# A nanobody against a LemA family protein

Our target was a LemA family protein from Planctomycetia: MFALPNFGHGDSMEYLCIFLALVGLWLLGTWYYRAQQLKELSLRSTAEFGELKRQLTNRHVIVTHLADSIPGSFDPNFERQKLREVSQTAEDSLSIIDPRRPSADQIREFACRERELLILTRELVNSIKTEDELSRAHLVTSCIEGLDRANAQIGNHTSIYNTSALAYQNTKRTSFLRQRKSKEEFTIFDIED

The starting nanobody, numbered sequentially along its chain: QVQLQESGGGLVQPGGSLRLSCAASGSDFSLFDLGWYRQDPGKGRELVALINSSGSTEYAGSVKGRFTISRDNAKNTVYLEMSSLKPEDTAVYYCNALLFDDDGDLLQFWGQGTQVTVSS

Folding the sequences together gives this model.
Amino acid sequence: MFALPNFGHGDSMEYLCIFLALVGLWLLGTWYYRAQQLKELSLRSTAEFGELKRQLTNRHVIVTHLADSIPGSFDPNFERQKLREVSQTAEDSLSIIDPRRPSADQIREFACRERELLILTRELVNSIKTEDELSRAHLVTSCIEGLDRANAQIGNHTSIYNTSALAYQNTKRTSFLRQRKSKEEFTIFDIED
Amino acid sequence: QVQLQESGGGLVQPGGSLRLSCAASGSDFSLFDLGWYRQDPGKGRELVALINSSGSTEYAGSVKGRFTISRDNAKNTVYLEMSSLKPEDTAVYYCNALLFDDDGDLLQFWGQGTQVTVSS
């Protein structure tokens, strides 16, 4: 059996104290690292949700402007006033969401309103495409192209936000108890259209 | 900082004429689509006339042949010449400037509105 060399003969208490100090420093270092990770992810998720809100508001404005640009004699099956009301309801539900804590209840309420708006918007755009004169009008064409670009931007920023929000959730879940008790909440944004 | 100011509204008799003006400040509007919208009490806003940055015009069917939109980019101003006015043309008229930027964001500005009343 090979025995270790005896520096200082029986000074195992010094080695235990050094080990405990190193464990303490390691725990402090990992706690600090986790705190910085959560802070960075919180700031990024807040900024990305803020940009997502701006993009969604932009889509609401485009939809309302499209409704305003349609002649009053256009297809009687469409209700322009309903579209304006649903767009305003979706915007109201969005405007109350603090980007620092987008909660599940708030996102679920907004998603419900936004899905209703997107259904009505799709119906309007499809009806416009069946009318040759209207589908070629410059303002209508510009709005439809603007909607397509807005939808692409919302999709891109949703993906970026969800990646950051999921990273925050995972980091929080694997952190020390005090860090897990943070009231910050970054709910995954899911609008299925 | 962009601002739009309408002028030229008022009370006219049926068959009369008015000229609305909308002066823009704070930016060059030569690339913007400029338009006039109107809003009846209890109804939503609707397009009356549009003039795009290249000078092409579009009109609502109810005003075609009676109204003429024009723009003067040197004065940063859009005009609506209204003739053969009918009681149905009574509304608040709004000036609008609109541009979609490279990111697809809608950049638009509205004036405060000017009242046009057509009654005998």

All structures and binding effects here are model predictions, and experiments might show something different.

## The CDR3 loop

We began with Gln108Tyr, and this variant, modelled with the target, was seemingly a weaker binder. The glutamine in CDR3 had hydrogen-bonded to the target's His65. With tyrosine, the nanobody could not be placed reliably, so we can only suspect that the ring fitted poorly. The starting design remained the parent sequence, our basis for comparison.

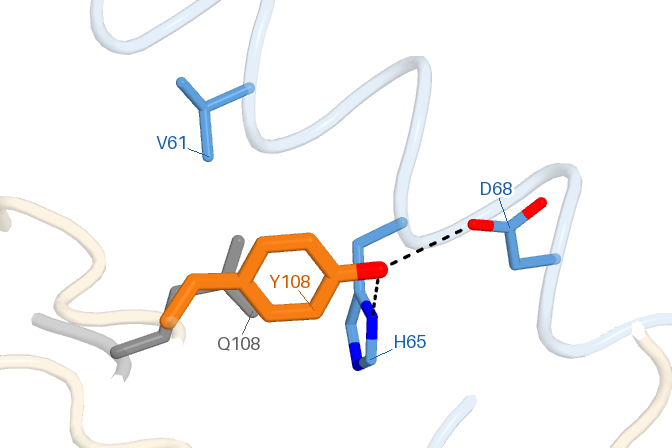
Gln108Tyr beside the target's Val61, His65 and Asp68, with the old side chain gray, the new one orange and target residues blue. Each close-up shows one of several predicted models, with close polar atoms joined by dashes; some don't hold up in repeat predictions, and the text doesn't count them.

For Asp103Glu, the model expected binding to hold about level. The aspartate had only grazed the target's Gln153, and the glutamate found no lasting partner. Lengthening this peripheral side chain while keeping its charge apparently mattered little, and the parent sequence stayed.

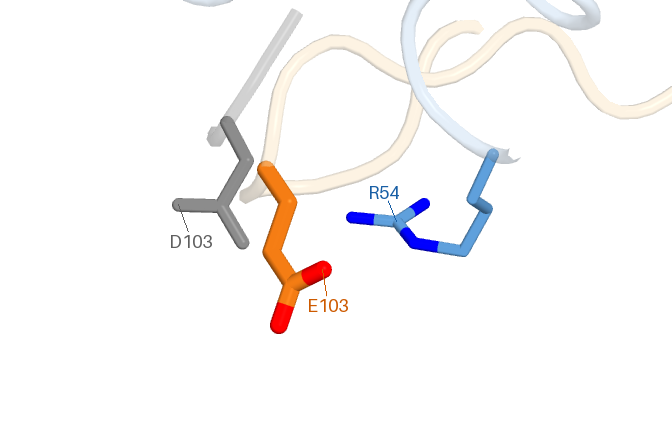
Asp103Glu, shown with the target's Arg54.

Leu98Phe + Phe100Arg + Asp101Glu yielded a binder predicted to grip far less firmly than the parent sequence. Leu98 had rested against the target's His65, Asp101 had brushed its Arg149, and Phe100 had covered its Ile62, Ser142, Cys143 and Gly146. The variant had no dependable docking position and was dropped. Putting charged arginine on that largely nonpolar patch looks costly, but the three edits cannot be separated.

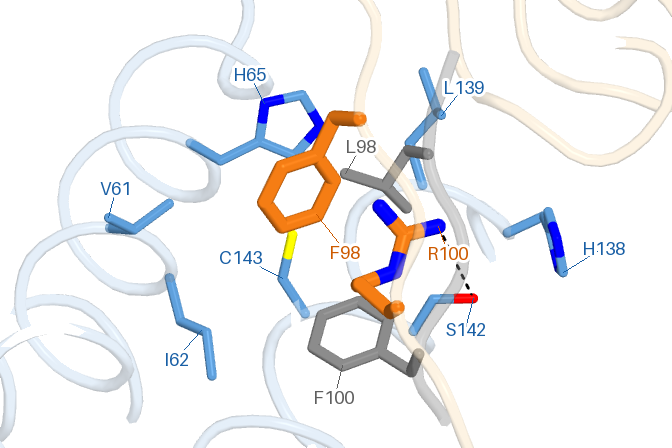
Phe100Arg and Leu98Phe among target residues including Ile62, His65, Leu139 and Cys143.

## CDR1 and CDR2 around the target's His138

Due to Asp33Ser, the modelled interaction was severely undermined. This CDR1 aspartate had hydrogen-bonded to the target's His138, and with serine the binding geometry became uncertain. Serine can hydrogen-bond too, but it is shorter and uncharged, so it may have been a poor partner for the histidine. We kept the aspartate.

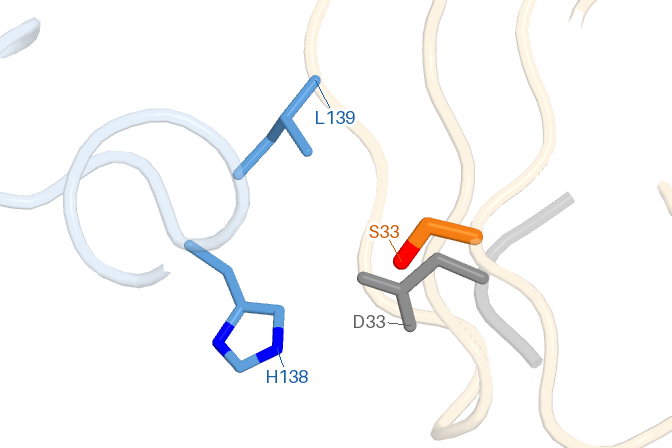
Asp33Ser next to the target's His138 and Leu139.

The computed call for Glu58Val was that binding went sharply down. The CDR2 glutamate had lain along the target's Ala137 and His138, hydrogen-bonding to the histidine's backbone. Short, branched valine has no side-chain group for that bond, which may be why no convincing complex emerged. The glutamate stayed.

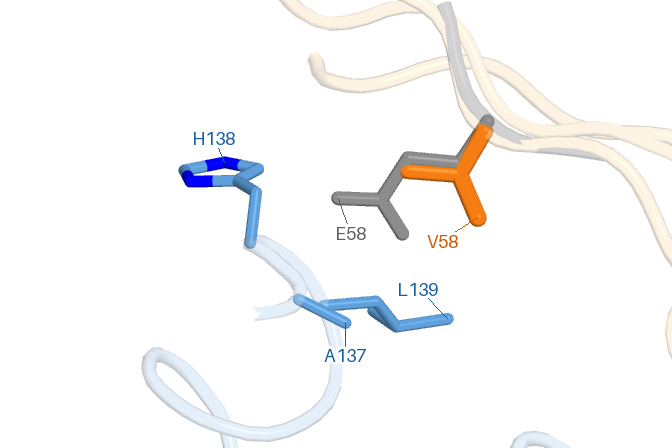
Glu58Val near the target's Ala137, His138 and Leu139, with the variant overlaid on the earlier design's pose.

## CDR3 against the target's helices

Following Leu106Trp, the target was predicted to be bound much worse than by the parent sequence. The leucine had nestled against the target's Val61 and Ile62, while its backbone hydrogen-bonded to the target's Asn58. The tryptophan variant could not be positioned with confidence and was discarded. Both residues are hydrophobic, so size or shape was the likelier problem.

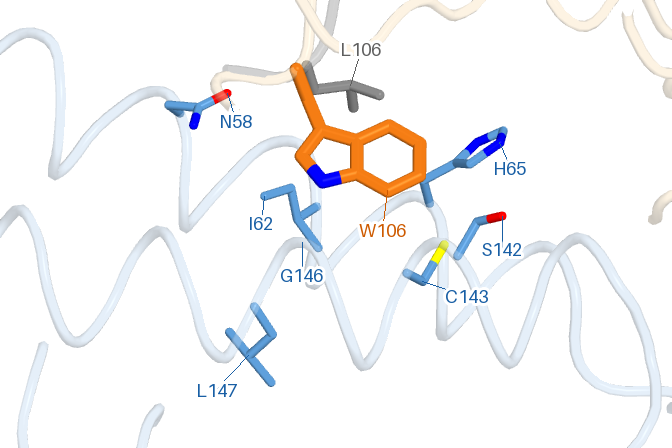
Leu106Trp among target residues including Asn58, Ile62, His65 and Cys143.

The Phe100Pro + Asp103Gly + Leu106Tyr variant appeared, in the model, to be a weaker binder. It altered two hydrophobic contacts with the target's Ile62, along with a peripheral aspartate, and its placement was unreliable. Proline offers less surface than phenylalanine, tyrosine is bulkier than leucine, and glycine loosens a loop. Any of these might have contributed, and none was kept.

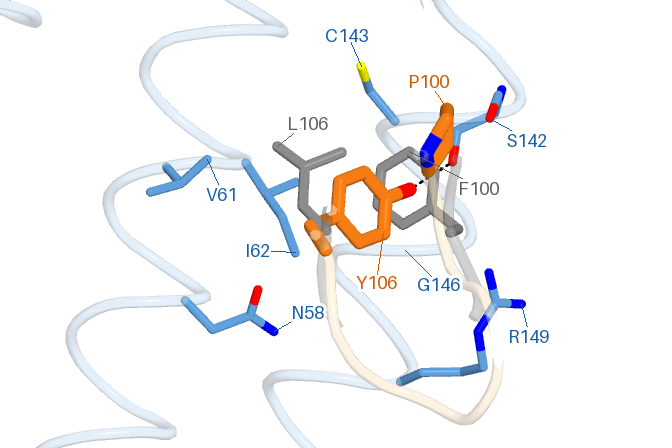
Leu106Tyr and Phe100Pro with target residues including Asn58, Val61, Ile62 and Cys143.

For Asp101Glu + Gly104Ser + Asp105Ala, the model expected binding to fall steeply. Asp101 had made little contact, but the backbone of Gly104 had hydrogen-bonded to the target's Asn58. Asp105 had leaned on that same asparagine and formed a salt bridge with the target's Arg54. No trustworthy arrangement remained. Losing glycine's backbone freedom or aspartate's polar group could explain this, and the parent sequence stood.

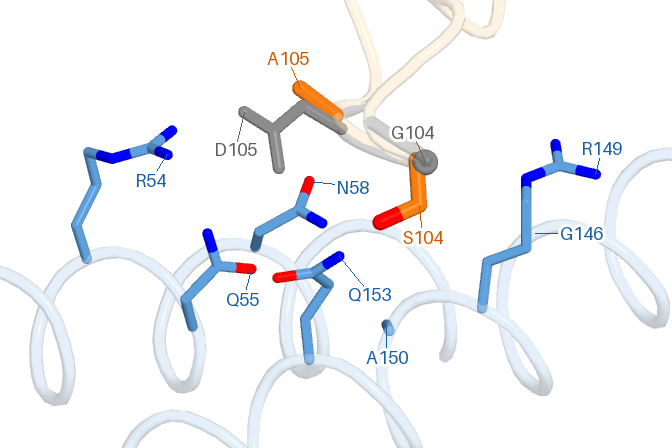
Gly104Ser and Asp105Ala near target residues including Arg54, Asn58 and Arg149.

Phe100Trp gave a binder expected to grip more firmly than the parent sequence. Like phenylalanine, tryptophan lay against the target's Ile62, Cys143 and Gly146. The contact with its Ser142 dropped away, as did a hydrogen bond from the binder's framework Tyr37 to the target's His65. So the contacts alone do not explain the gain. Perhaps the broader ring covered the patch better, since glycine leaves room on a helix surface. This became the parent sequence.

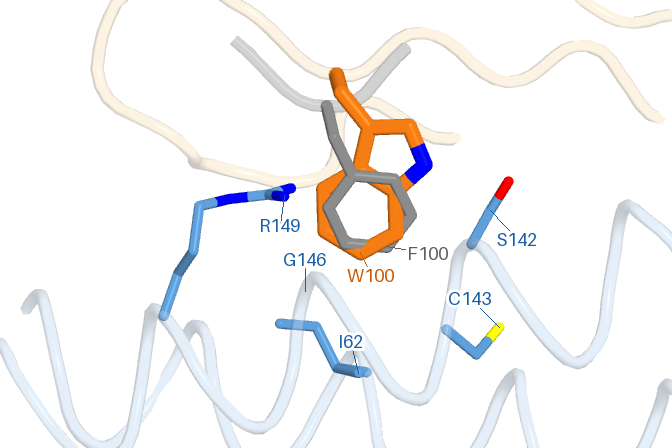
Phe100Trp against the target's Ile62, Ser142, Cys143, Gly146 and Arg149.

## Around the target's Ala137, His138 and Leu139

Due to Glu58Leu, the predicted interaction was badly weakened. Leucine still touched the target's Ala137, but lost both the packing against His138 and the hydrogen bond to its backbone. A new bond from the binder's Tyr37 to the target's Ser69 did not compensate. Together with the valine result, this suggested that position 58 needed glutamate's polar tip, so we retained it.

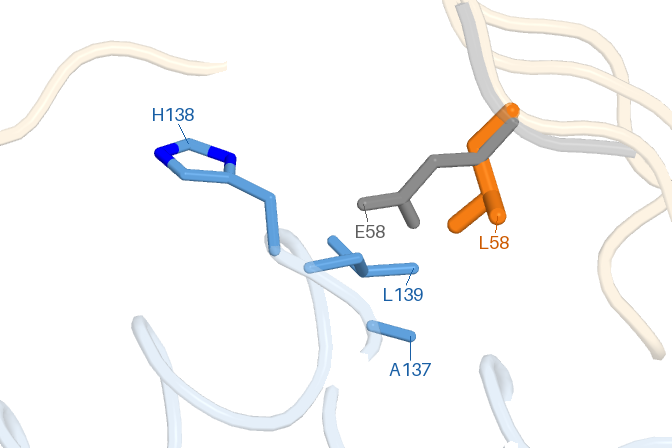
Glu58Leu beside the target's Ala137, His138 and Leu139.

The model's call for Leu98Tyr was that binding went up. In CDR3, leucine had contacted only the target's His65, whereas tyrosine reached both His65 and Leu139. The binder's Tyr37 also gained a hydrogen bond to the target's Ser69. The longer aromatic side chain plausibly helped by spanning two helical segments, and it joined Trp100 in the parent sequence.

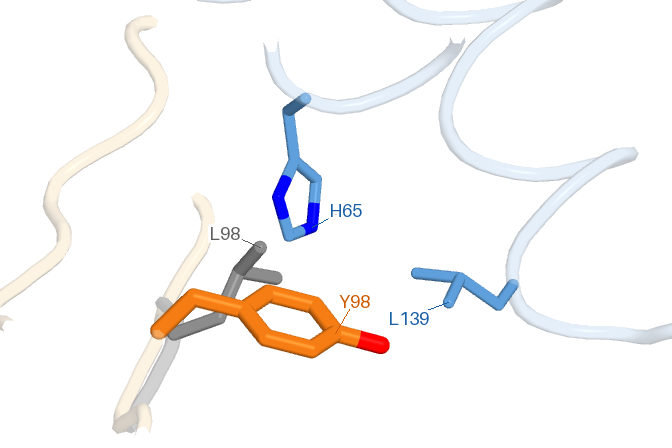
Leu98Tyr with the target's His65 and Leu139.

## Across the CDR loops

Following Asn52Thr + Ser56Gly + Asp105Asn, the target was expected to be bound about as well as by the parent sequence. In CDR2, threonine settled against the target's His138, which asparagine had only skimmed, while position 56 had no steady contact either way. The binder's Asp33 regained its bond to His138, which had faded in the parent sequence. Neutral Asn105 gave up the salt bridge to the target's Arg54 but still touched and hydrogen-bonded to its Asn58. Gains and losses may have cancelled, and these edits were not adopted here.

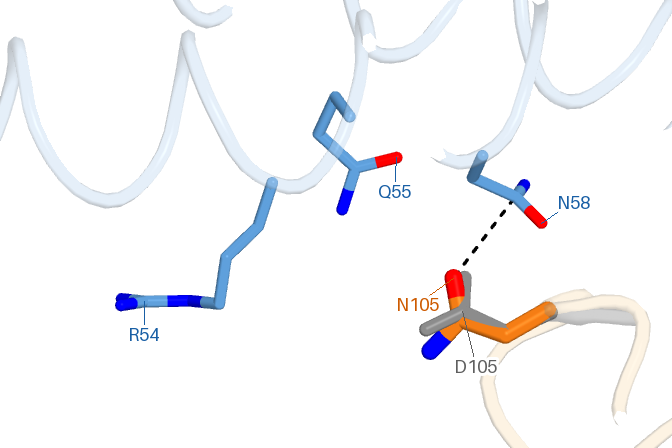
Asp105Asn beside the target's Arg54, Gln55 and Asn58.

The Asp33Ser + Tyr98Phe + Gly104Ala variant was, as modelled, seemingly a far weaker binder. Tyr98 had contacted the target's His65 and Leu139, while Asp33 had only lightly touched its His138, and Gly104 its Asn58 and Arg149. The new complex was too uncertain to read. Asp33Ser had already been damaging alone, so we cannot conclude that tyrosine's hydroxyl or glycine's flexibility was essential. We kept all three residues.

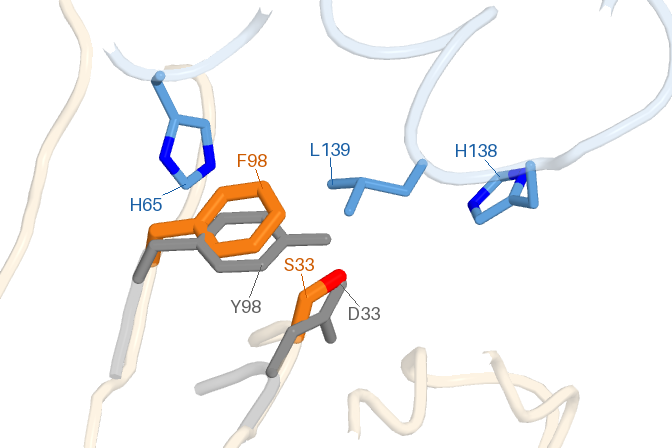
Tyr98Phe and Asp33Ser with the target's His65, His138 and Leu139.

For Asn52Thr + Asp105Asn + Gln108Pro, the model expected binding to rise. Thr52 again met the target's His138, and Asn105 again held its Asn58 without the salt bridge. Proline kept glutamine's contact with the target's Val61 but gave up the hydrogen bond to His65. Elsewhere in the binder, Asp33 bonded to His138, Glu58 gained packing against the target's Ala137 and His138, and Tyr98 lost touch with His65.

Two of these edits had come out level alongside Ser56Gly, which points toward the proline, perhaps through stiffening CDR3, although it was never tested alone. It also suggests that losing the His65 bond was not enough to explain Gln108Tyr. All three edits entered the parent sequence.

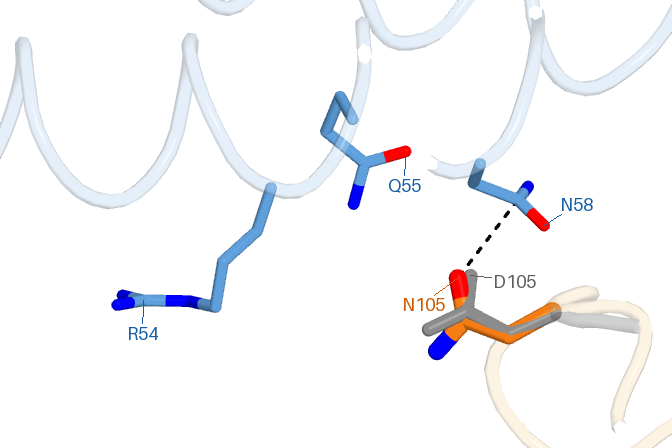
Asp105Asn, one of this step's edits, with the target's Arg54, Gln55 and Asn58.

Glu58Tyr + Tyr98Met + Asn105Thr yielded a binder predicted to grip less firmly than the parent sequence. Tyr58 left the target's Ala137 and His138 for its Ser69 and Pro71. Met98 exchanged the target's Leu139 for Val61 and His65, and Thr105 touched the target's Asn58 without hydrogen-bonding. Bonds from the binder's Asp33, Tyr37 and Arg45 to the target's His138, Ser69 and Arg80, respectively, also disappeared. The nanobody seemed to have shifted, though no single edit can be blamed, and the parent sequence stayed.

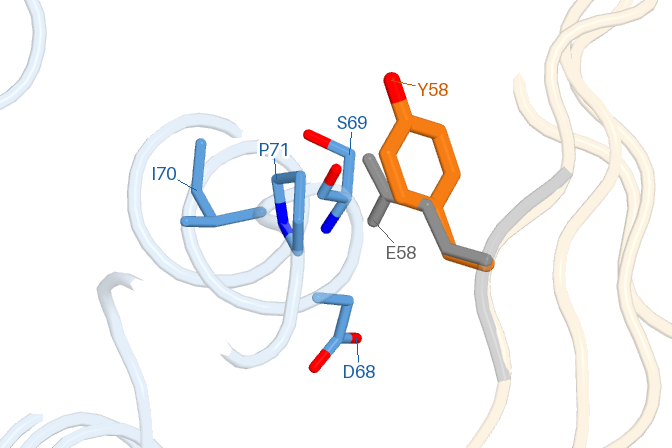
Glu58Tyr near the target's Asp68, Ser69, Ile70 and Pro71, with the old binder overlaid on the new pose.

## The interface as a whole

The best design carried Asn52Thr + Leu98Tyr + Phe100Trp + Asp105Asn + Gln108Pro. It had a confidently modelled interface and was predicted to bind far better than the starting nanobody.

Its sequence was: QVQLQESGGGLVQPGGSLRLSCAASGSDFSLFDLGWYRQDPGKGRELVALITSSGSTEYAGSVKGRFTISRDNAKNTVYLEMSSLKPEDTAVYYCNAYLWDDDGNLLPFWGQGTQVTVSS

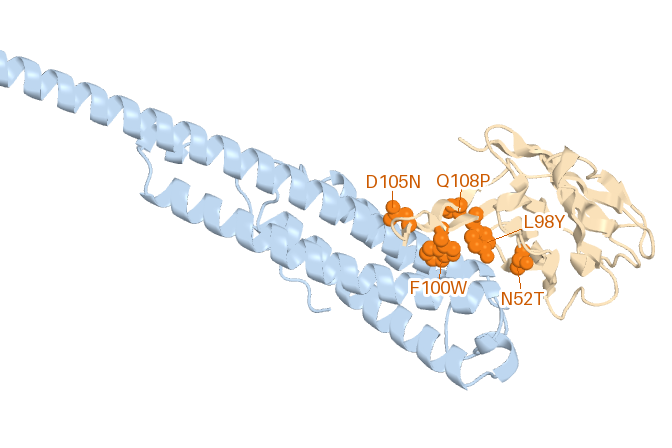
The whole final complex, with the target pale blue, the binder pale orange and side chains that differ from the start as orange spheres.

So what did this target want? The predictions favored large aromatics at two CDR3 positions: Trp100 over the target's Ile62, Ser142, Cys143 and Gly146, and Tyr98 against its Leu139. They favored the more compact Leu106 against the target's Val61, Ile62 and His65. As part of a combination, they also supported Pro108 beside Val61 and polar Asn105 at the target's Asn58, with no need for the Arg54 salt bridge.

Around the target's His138, the predictions favored acidic hydrogen-bond partners at binder positions 33 and 58, with Leu50 and Thr52 packed alongside. Framework residues Tyr37, Arg45 and Leu47, never edited, supplied contacts with the target's Asp68, Ser69, Arg80 and Arg84.

The clearest things to avoid, by these predictions, were serine at 33, valine or leucine at 58, tryptophan at 106 and tyrosine at 108. Extra bulk was favored only where the target seemed to have room for it, and the polar partners of His138 were best left in place.